# Designing an antibody Fv against a GNAT family acetyltransferase

The target is an acetyltransferase (GNAT) family protein from Alphaproteobacteria: MILGMPMPLTTNASSLHAGLIDTAAGSLVRDAEQLWPTLSRLEGTYPGFTSWYWNKVVSGLSRGTRHLFWEGSLDAPSAVAILKREGGESKICTAWVAESERGRSLGRRLLEESIEWLGEARPLFTVPAERYAEFEPLTRRLGFVETTRIDSLYRPGVVEHVFNGSLTPSLNT

The starting Fv, with heavy (HC) and light (LC) chains each numbered sequentially: VH: QVQLVQSGAEVKKPGASVKVSCKAFGYNLYVLYIHWVRQAPGQGLEWVGWINFNDGETNYAQKFQGRVTMTRDTSISTAYMELSRLRSDDTAVYYCARYRNFFGRFDIWGQGTMVTVSS VL: DIQMTQSPSSVSASVGDRVTIACRASESISNKLNWYQQRPGKAPQLLIYAASTLQSGVPSRFSGSGSGTDFTLTINSLQPEDFATYYCQQYYSNPLTFGGGTKLEIK

This is the structural model for those sequences.
Amino acid sequence: MILGMPMPLTTNASSLHAGLIDTAAGSLVRDAEQLWPTLSRLEGTYPGFTSWYWNKVVSGLSRGTRHLFWEGSLDAPSAVAILKREGGESKICTAWVAESERGRSLGRRLLEESIEWLGEARPLFTVPAERYAEFEPLTRRLGFVETTRIDSLYRPGVVEHVFNGSLTPSLNT
Amino acid sequence: QVQLVQSGAEVKKPGASVKVSCKAFGYNLYVLYIHWVRQAPGQGLEWVGWINFNDGETNYAQKFQGRVTMTRDTSISTAYMELSRLRSDDTAVYYCARYRNFFGRFDIWGQGTMVTVSS
Amino acid sequence: DIQMTQSPSSVSASVGDRVTIACRASESISNKLNWYQQRPGKAPQLLIYAASTLQSGVPSRFSGSGSGTDFTLTINSLQPEDFATYYCQQYYSNPLTFGGGTKLEIK
Repeated sequence: MILGMPMPLTTNASSLHAGLIDTAAGSLVRDAEQLWPTLSRLEGTYPGFTSWYWNKVVSGLSRGTRHLFWEGSLDAPSAVAILKREGGESKICTAWVAESERGRSLGRRLLEESIEWLGEARPLFTVPAERYAEFEPLTRRLGFVETTRIDSLYRPGVVEHVFNGSLTPSLNT
Repeated sequence: QVQLVQSGAEVKKPGASVKVSCKAFGYNLYVLYIHWVRQAPGQGLEWVGWINFNDGETNYAQKFQGRVTMTRDTSISTAYMELSRLRSDDTAVYYCARYRNFFGRFDIWGQGTMVTVSS
Repeated sequence: DIQMTQSPSSVSASVGDRVTIACRASESISNKLNWYQQRPGKAPQLLIYAASTLQSGVPSRFSGSGSGTDFTLTINSLQPEDFATYYCQQYYSNPLTFGGGTKLEIK
């Protein structure tokens, strides 16, 4: 319905009198809001990223079906991961490392933390063709198995290398 | 979930060796880092070293170089720490802990193994 | 090696009090600082990582702050179960090092 509209600064409308409510999930929602200026640039690369971020990722953080973590500062992260664990599917949805930080083992640490949070050694993971060479040594080291390649999965004319499972191509364009 | 269960308390004489086990229950051992941390009676926490459970790579604090050996047996999901040439100041509780490399944190700890070194 | 200095070494407080515990690194460690709680006779338990991020299941009365060399752990509205020793730990570089601990005693 409302695409890209950020959540309020507090986790819930009732936060004024929450008292005993655990705010761990609300802390992740606030972090997602603060990371948005950096991540919003992905819309230029991935059509529909804004809608997906706010309508699926952020809403899933409070339900525990999505997870988000980063390194660096919230306004200038060096790495960000977005994960999905829902309905028997374990997926690394986003694995982003700032250009200046590539080659510093940060990608390995990001994927290892993702595997541990998901509790799955070979989660579903996709890599666009232009990033394949960057991730290939890492996916090999982790024992990820390329299962297929899908043209135009997220972007017209871009091949995605799919690891550790299969995707239905129509759901995320 | 991962749970770490350690071997029982040991009493040793100076000059002996001790080998403490740490068995992991759960899944996803391919990415686990196991660290060892000790605590002398009434004292703080002291890092001993780590082992990568997947490939067996180790790293030891300089204080323990030459006296500590960390190994693992992946077939039974067990890590080991052996400390040789024991001294009375090695008396401590020895913990194994799962290390999460991204934020450098110990999120799951074994119950601890008391090693007493007395003449 | 990066030395971690905690203060105070012990503190006495009453239920409901606000307590602040300090941790100082001998050199800048960015935000790469964790906090642990150790109850008597138990293994340590992670409270806070990356200076300010609460571990899952940790009550919101715990908070962490700081970056660089100076860090604090704050416990708001102290509860009886908070009687414990608290440790900071840096992960900026090897060897990993801990603070000397702060023992929190309930009056």

All structures and changes in binding described here are computed, not measured.

## Trial 1

Q: Is HC valine 31 to tyrosine, with HC asparagine 101 to leucine, a gain, a loss or neutral for predicted binding?

A: A large loss. HC Val31 in CDR-H1 only grazes target Glu116, while HC Asn101 in CDR-H3 rests against target Arg109. The variant cannot be placed reliably. Added bulk or lost polarity could be responsible, but the two substitutions cannot be judged separately. The starting design remains the template, the best design so far.

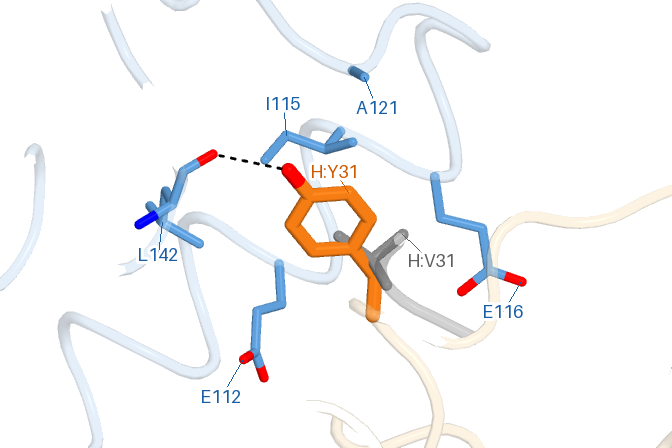
HC valine 31 to tyrosine, old side chain gray and new orange, with target Glu112, Ile115, Glu116, Ala121 and Leu142 in blue. The close-ups each come from a single predicted structure, whose polar contacts are dashed; only those that persist from model to model count as bonds in the text.

## Trial 2

Q: Does predicted binding rise after HC tyrosine 33 to histidine?

A: No, it falls steeply. HC Tyr33 in CDR-H1 hydrogen-bonds to target Arg108 and Glu112, one helical turn apart, and leans on the latter. Histidine yields no dependable pose, perhaps because its shorter side chain cannot reach both partners.

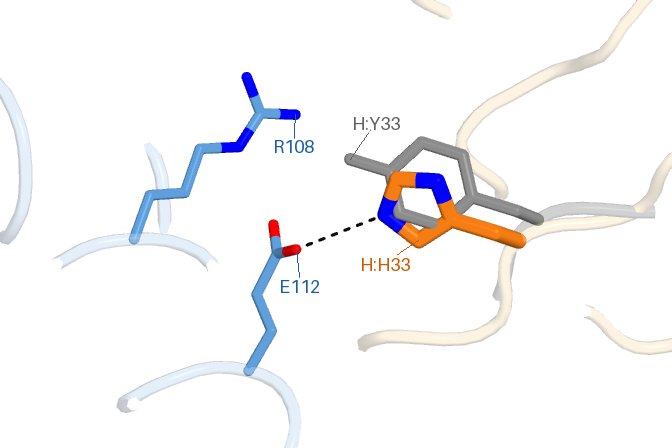
HC tyrosine 33 to histidine, with target Arg108 and Glu112.

## Trial 3

Q: With HC arginine 100 to lysine and HC phenylalanine 102 to arginine, would you expect a stronger or weaker binder?

A: Much weaker, by prediction. In CDR-H3, HC Arg100 forms a salt bridge with target Glu113 and lies against Glu116. HC Phe102 nestles between a target strand (Phe69, Trp70, Glu71) and helix (Arg109, Leu110, Glu113). The variant has no trustworthy placement. Burying a charge in that partly hydrophobic site is plausibly costly, though lysine's shorter reach may also matter.

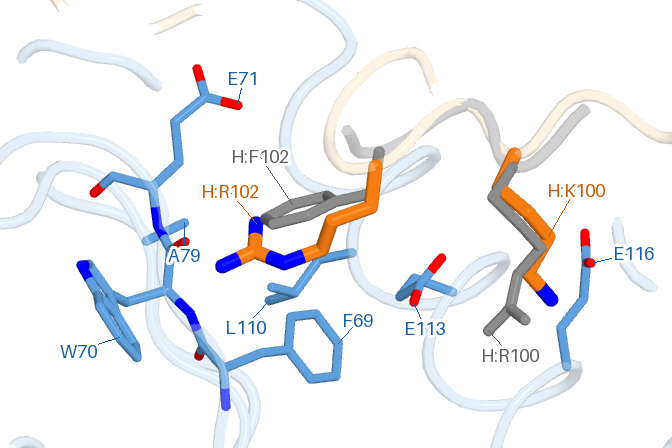
HC arginine 100 to lysine and phenylalanine 102 to arginine, overlaid on the template's pose, with target Phe69, Trp70, Leu110, Glu113 and Glu116.

## Trial 4

Q: Does LC proline 95 to leucine leave predicted affinity intact?

A: No, it drops sharply. LC Pro95 in CDR-L3 makes no consistent target contact, yet the variant lacks a reliable pose. Proline can constrain a loop's shape, but the contacts do not explain this result.

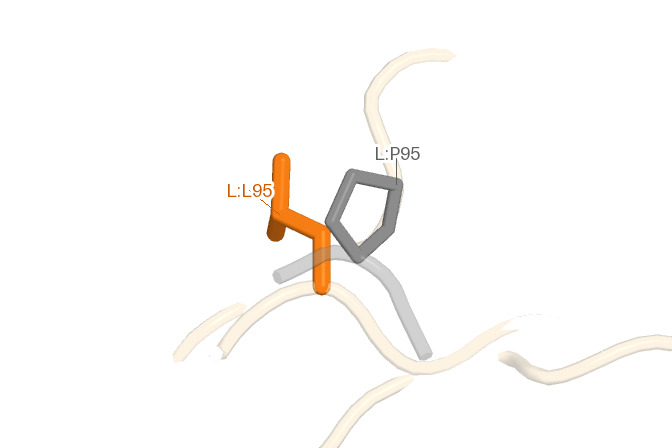
LC proline 95 to leucine, overlaid on the template's pose, with no target residue close enough to draw.

## Trial 5

Q: How would you label HC phenylalanine 103 to tyrosine: gain, loss or neutral?

A: A predicted gain. HC Phe103 in CDR-H3 merely brushes target Trp70. Tyrosine hydrogen-bonds to that residue's backbone, and the pose shifts. The added hydroxyl probably helps by giving the target strand a polar partner while preserving the ring. This variant becomes the template.

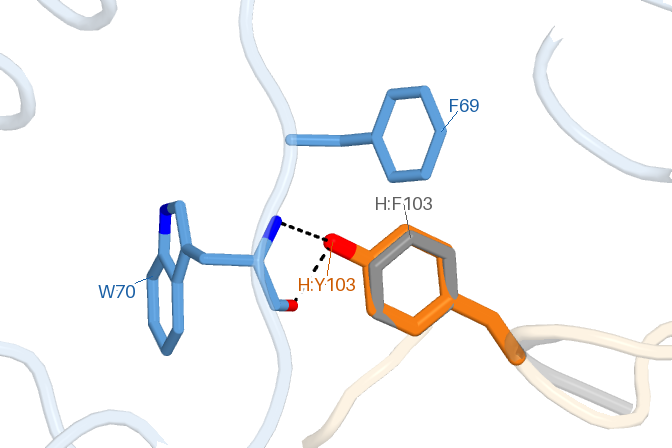
HC phenylalanine 103 to tyrosine, with target Phe69 and Trp70.

## Trial 6

Q: Does modelled binding rise after HC tyrosine 103 to glycine?

A: No, it falls. The bond to the target Trp70 backbone disappears, and glycine only skims target Glu71. The pose moves, and HC Arg105 loses its salt bridge with target Glu113, suggesting that the ring also helps position the loop. The template keeps tyrosine.

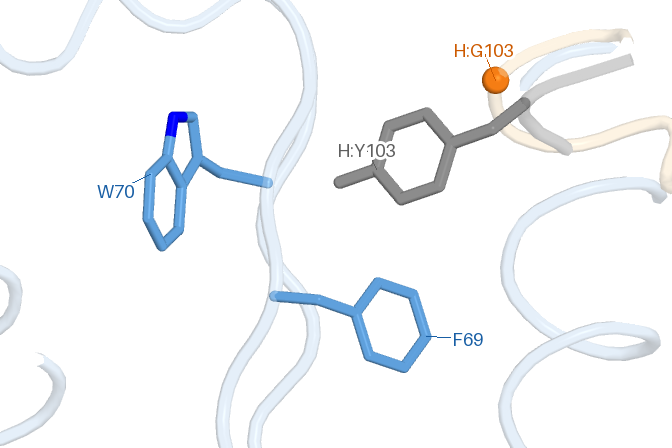
HC tyrosine 103 to glycine, with target Phe69 and Trp70.

## Trial 7

Q: Would HC arginine 100 to histidine, with HC phenylalanine 102 to lysine, make a stronger or weaker binder?

A: The prediction is far weaker. These substitutions replace both the arginine paired with target Glu113 and the ring lodged between strand and helix, and no credible pose emerges. Histidine is mostly uncharged and lysine offers no flat face, so either could be at fault.

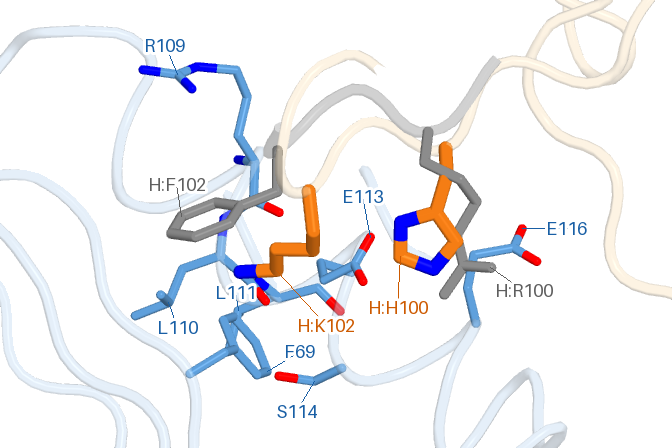
HC arginine 100 to histidine and phenylalanine 102 to lysine, overlaid on the template's pose, with target Phe69, Arg109, Leu110, Glu113 and Glu116.

## Trial 8

Q: Do HC asparagine 54 to glutamine and LC proline 95 to leucine leave computed affinity intact?

A: Yes, it is about the same. Neither position engages the target steadily, before or after. The leucine that fares badly in trial 4 is tolerated in this background, so LC Pro95 is not always needed; the contacts do not say why. Neither substitution is kept.

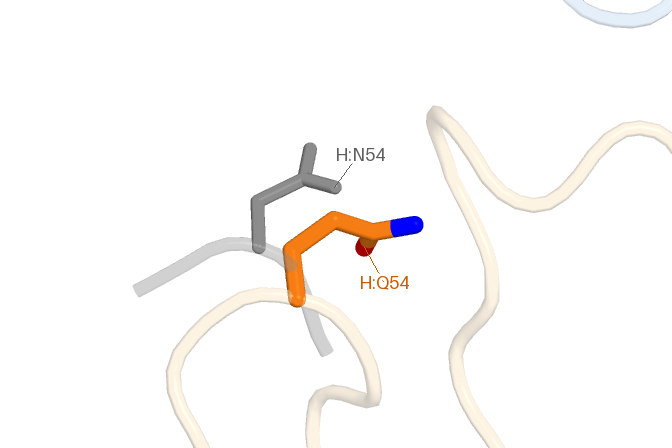
HC asparagine 54 to glutamine, with no target residue close enough to draw.

## Trial 9

Q: Is HC asparagine 54 to glutamine alone a gain, a loss or neutral?

A: Neutral for predicted binding. Glutamine extends this CDR-H2 amide by one methylene, but like asparagine it finds no lasting partner on the target. The template is unchanged.

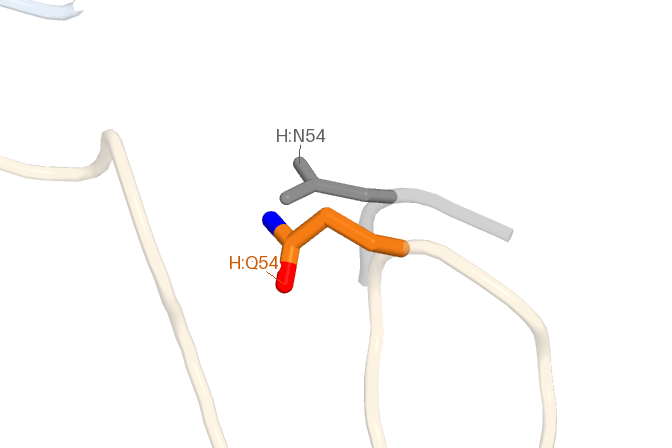
HC asparagine 54 to glutamine, with no target residue in drawing range.

## Trial 10

Q: Is binding expected to rise after HC tyrosine 30 to aspartate?

A: No, it falls a long way. HC Tyr30 in CDR-H1 touches target Ala121 in the starting design but has no stable contact in the template. With aspartate, the placement becomes uncertain. Lost contacts cannot explain this, though repulsion from nearby target Glu116 might.

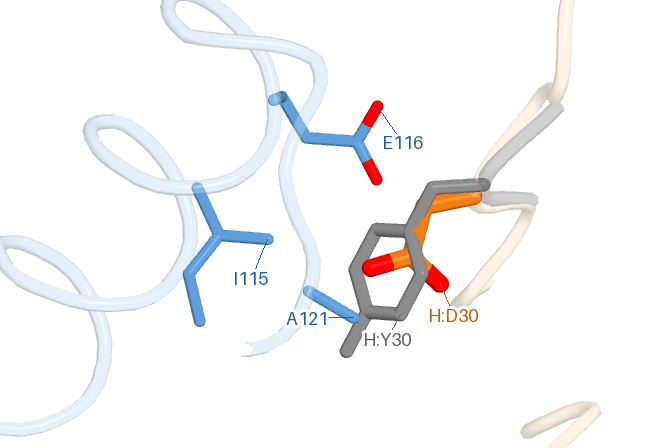
HC tyrosine 30 to aspartate, overlaid on the template's pose, with target Ile115, Glu116 and Ala121.

## Trial 11

Q: After HC tyrosine 33 to arginine, would you call the binder stronger or weaker?

A: Far weaker, as modelled. In the template, HC Tyr33 lies against target Glu112 and hydrogen-bonds to it. Arginine could in principle pair with that glutamate, yet gives no reliable pose. Taken with histidine, this suggests that the site favors tyrosine's particular shape and hydroxyl position.

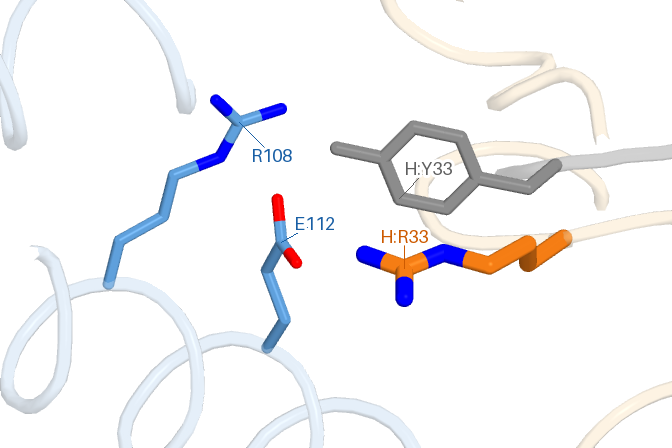
HC tyrosine 33 to arginine, with target Arg108 and Glu112.

## Trial 12

Q: Does HC tyrosine 30 to alanine leave predicted affinity intact?

A: Yes, it is essentially intact. Neither side chain holds a steady target contact. Since the ring is dispensable here, aspartate's penalty probably comes from its charge. The template retains tyrosine.

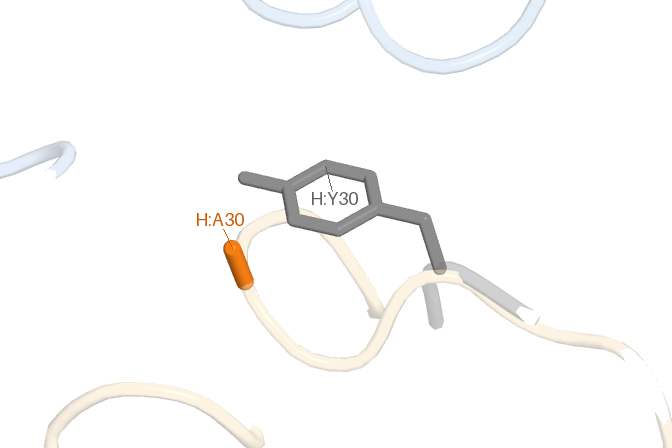
HC tyrosine 30 to alanine, with the old binder overlaid on the new pose and no target residue in drawing range.

## Trial 13

Q: Is HC asparagine 54 to glutamine, with HC arginine 105 to tyrosine, a gain, a loss or neutral?

A: A large predicted gain. In CDR-H3, HC Arg105 gives up its salt bridge with target Glu113, and tyrosine finds no steady contact. The pose shifts, and the previously unengaged HC position 54 now hydrogen-bonds to the backbone of target Leu142. HC Tyr30 gains packing with target Gly119, and HC Leu32 with target Glu116. HC Tyr103 trades its bond to target Trp70 for packing against Glu113.

Glutamine alone is neutral in trial 9, so the gain needs the substitution at HC 105, perhaps because it lets the Fv settle differently. Whether it also needs glutamine is untested. Both enter the template.

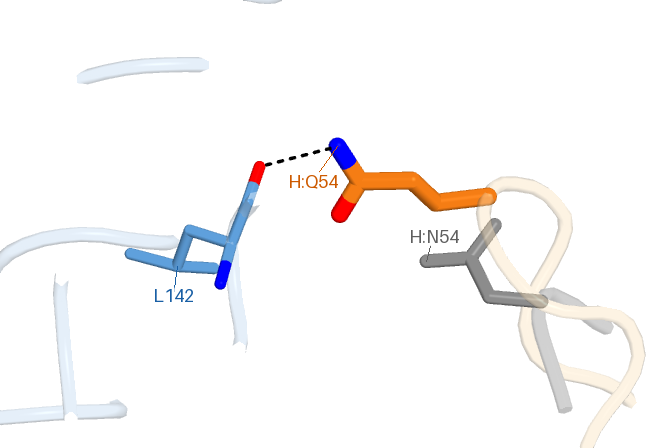
HC asparagine 54 to glutamine, with target Leu142.

## Trial 14

Q: Does computed binding rise after LC threonine 53 to leucine?

A: No, it falls. LC Thr53 in CDR-L2 hardly reaches target Ala18, whereas leucine presses against target Trp70. As the pose shifts, HC Tyr30 meets target Glu116, and HC Tyr103 leaves target Glu113 to regain its Trp70 backbone bond. The new hydrophobic contact may pull the Fv from a better overall fit. Threonine stays.

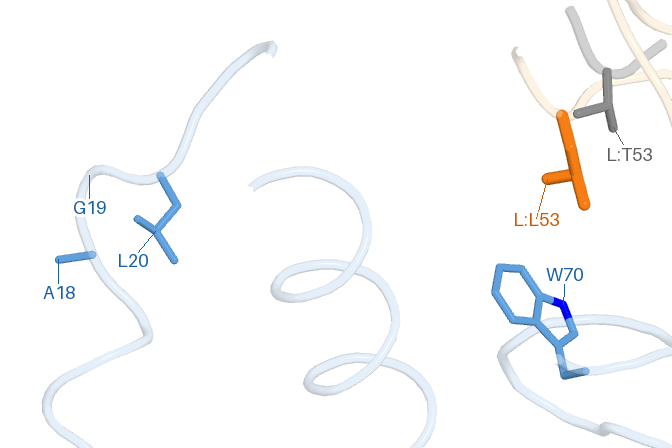
LC threonine 53 to leucine, with target Ala18, Gly19, Leu20 and Trp70.

## Trial 15

Q: Would HC tyrosine 30 to phenylalanine give a stronger or weaker binder?

A: Neither; predicted binding is comparable. HC Tyr30 now sits against target Ile115, Gly119 and Ala121. Phenylalanine keeps these and adds Glu116, while the pose shifts and HC Gln54 loses its bond to target Leu142. The hydroxyl seems unnecessary, although these changes may offset each other. The template stands.

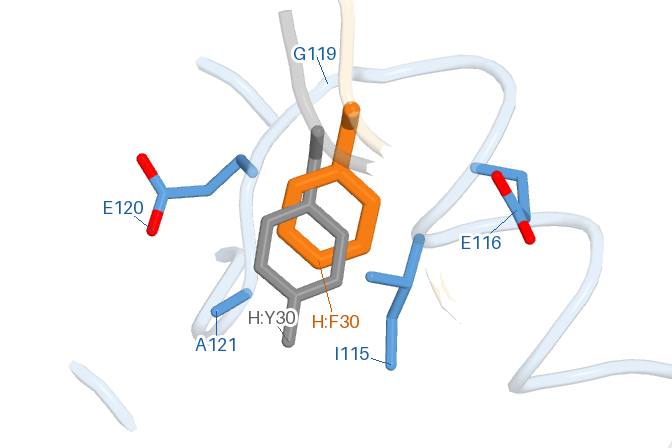
HC tyrosine 30 to phenylalanine, with target Ile115, Glu116, Gly119, Glu120 and Ala121.

## Trial 16

Q: Do HC phenylalanine 102 to tyrosine and HC tyrosine 103 to phenylalanine leave modelled affinity intact?

A: No, it drops greatly. HC Phe102 fills its site between strand and helix, its backbone hydrogen-bonding to target Arg109, while HC Tyr103 rests on target Glu113. Swapping them leaves no dependable pose. A hydroxyl may fit poorly at HC 102, but trial 5 also favors tyrosine at HC 103, so neither substitution takes sole blame.

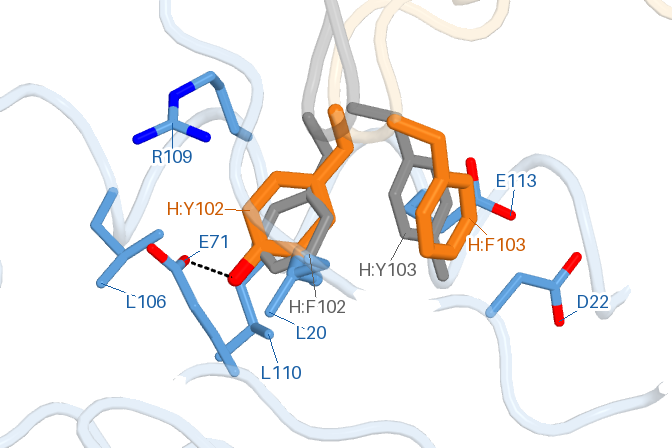
HC phenylalanine 102 to tyrosine and tyrosine 103 to phenylalanine, with target Glu71, Arg109, Leu110 and Glu113.

## What the target wants

The best design comes from trial 13 and is predicted to bind far better than the start. It carries HC asparagine 54 to glutamine, phenylalanine 103 to tyrosine and arginine 105 to tyrosine.

Its sequence: VH: QVQLVQSGAEVKKPGASVKVSCKAFGYNLYVLYIHWVRQAPGQGLEWVGWINFQDGETNYAQKFQGRVTMTRDTSISTAYMELSRLRSDDTAVYYCARYRNFYGYFDIWGQGTMVTVSS VL: DIQMTQSPSSVSASVGDRVTIACRASESISNKLNWYQQRPGKAPQLLIYAASTLQSGVPSRFSGSGSGTDFTLTINSLQPEDFATYYCQQYYSNPLTFGGGTKLEIK

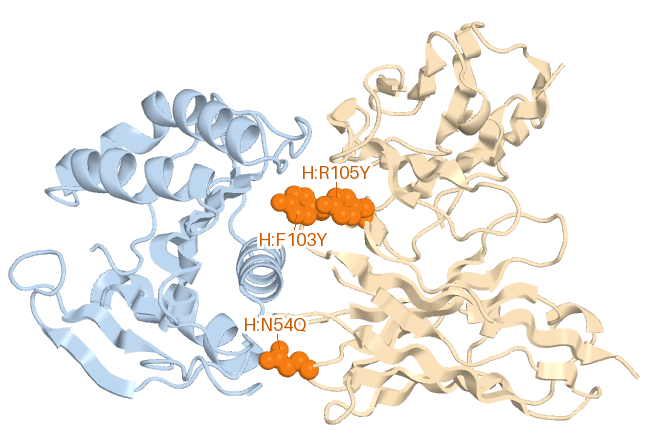
The final complex, target pale blue and binder pale orange, with side chains that differ from the start as orange spheres.

The predictions favor a heavy chain that grips the target helix from Arg108 to Glu116. HC Phe102 supplies a nonpolar ring between helix and strand, and HC Arg100 a positive charge for target Glu113, though neither is tested alone. HC Tyr33 hydrogen-bonds to target Arg108 and Glu112, with HC Asn101 also bonding to the latter. Tyrosine is preferred at HC 103, and at HC 105 alongside Gln54.

Around this core, HC 30 accepts uncharged side chains, HC Asp55 and Glu57 pair with target Arg141, and the LC Ser56 backbone bonds to target Asp22.

The predictions disfavor aspartate at HC 30, histidine or arginine at HC 33, glycine at HC 103, leucine at LC 53, and the paired substitutions that disturb HC 100 to 102. Leucine at LC 95 is risky, depending on background. Above all, they favor a good overall fit, even at the cost of a salt bridge.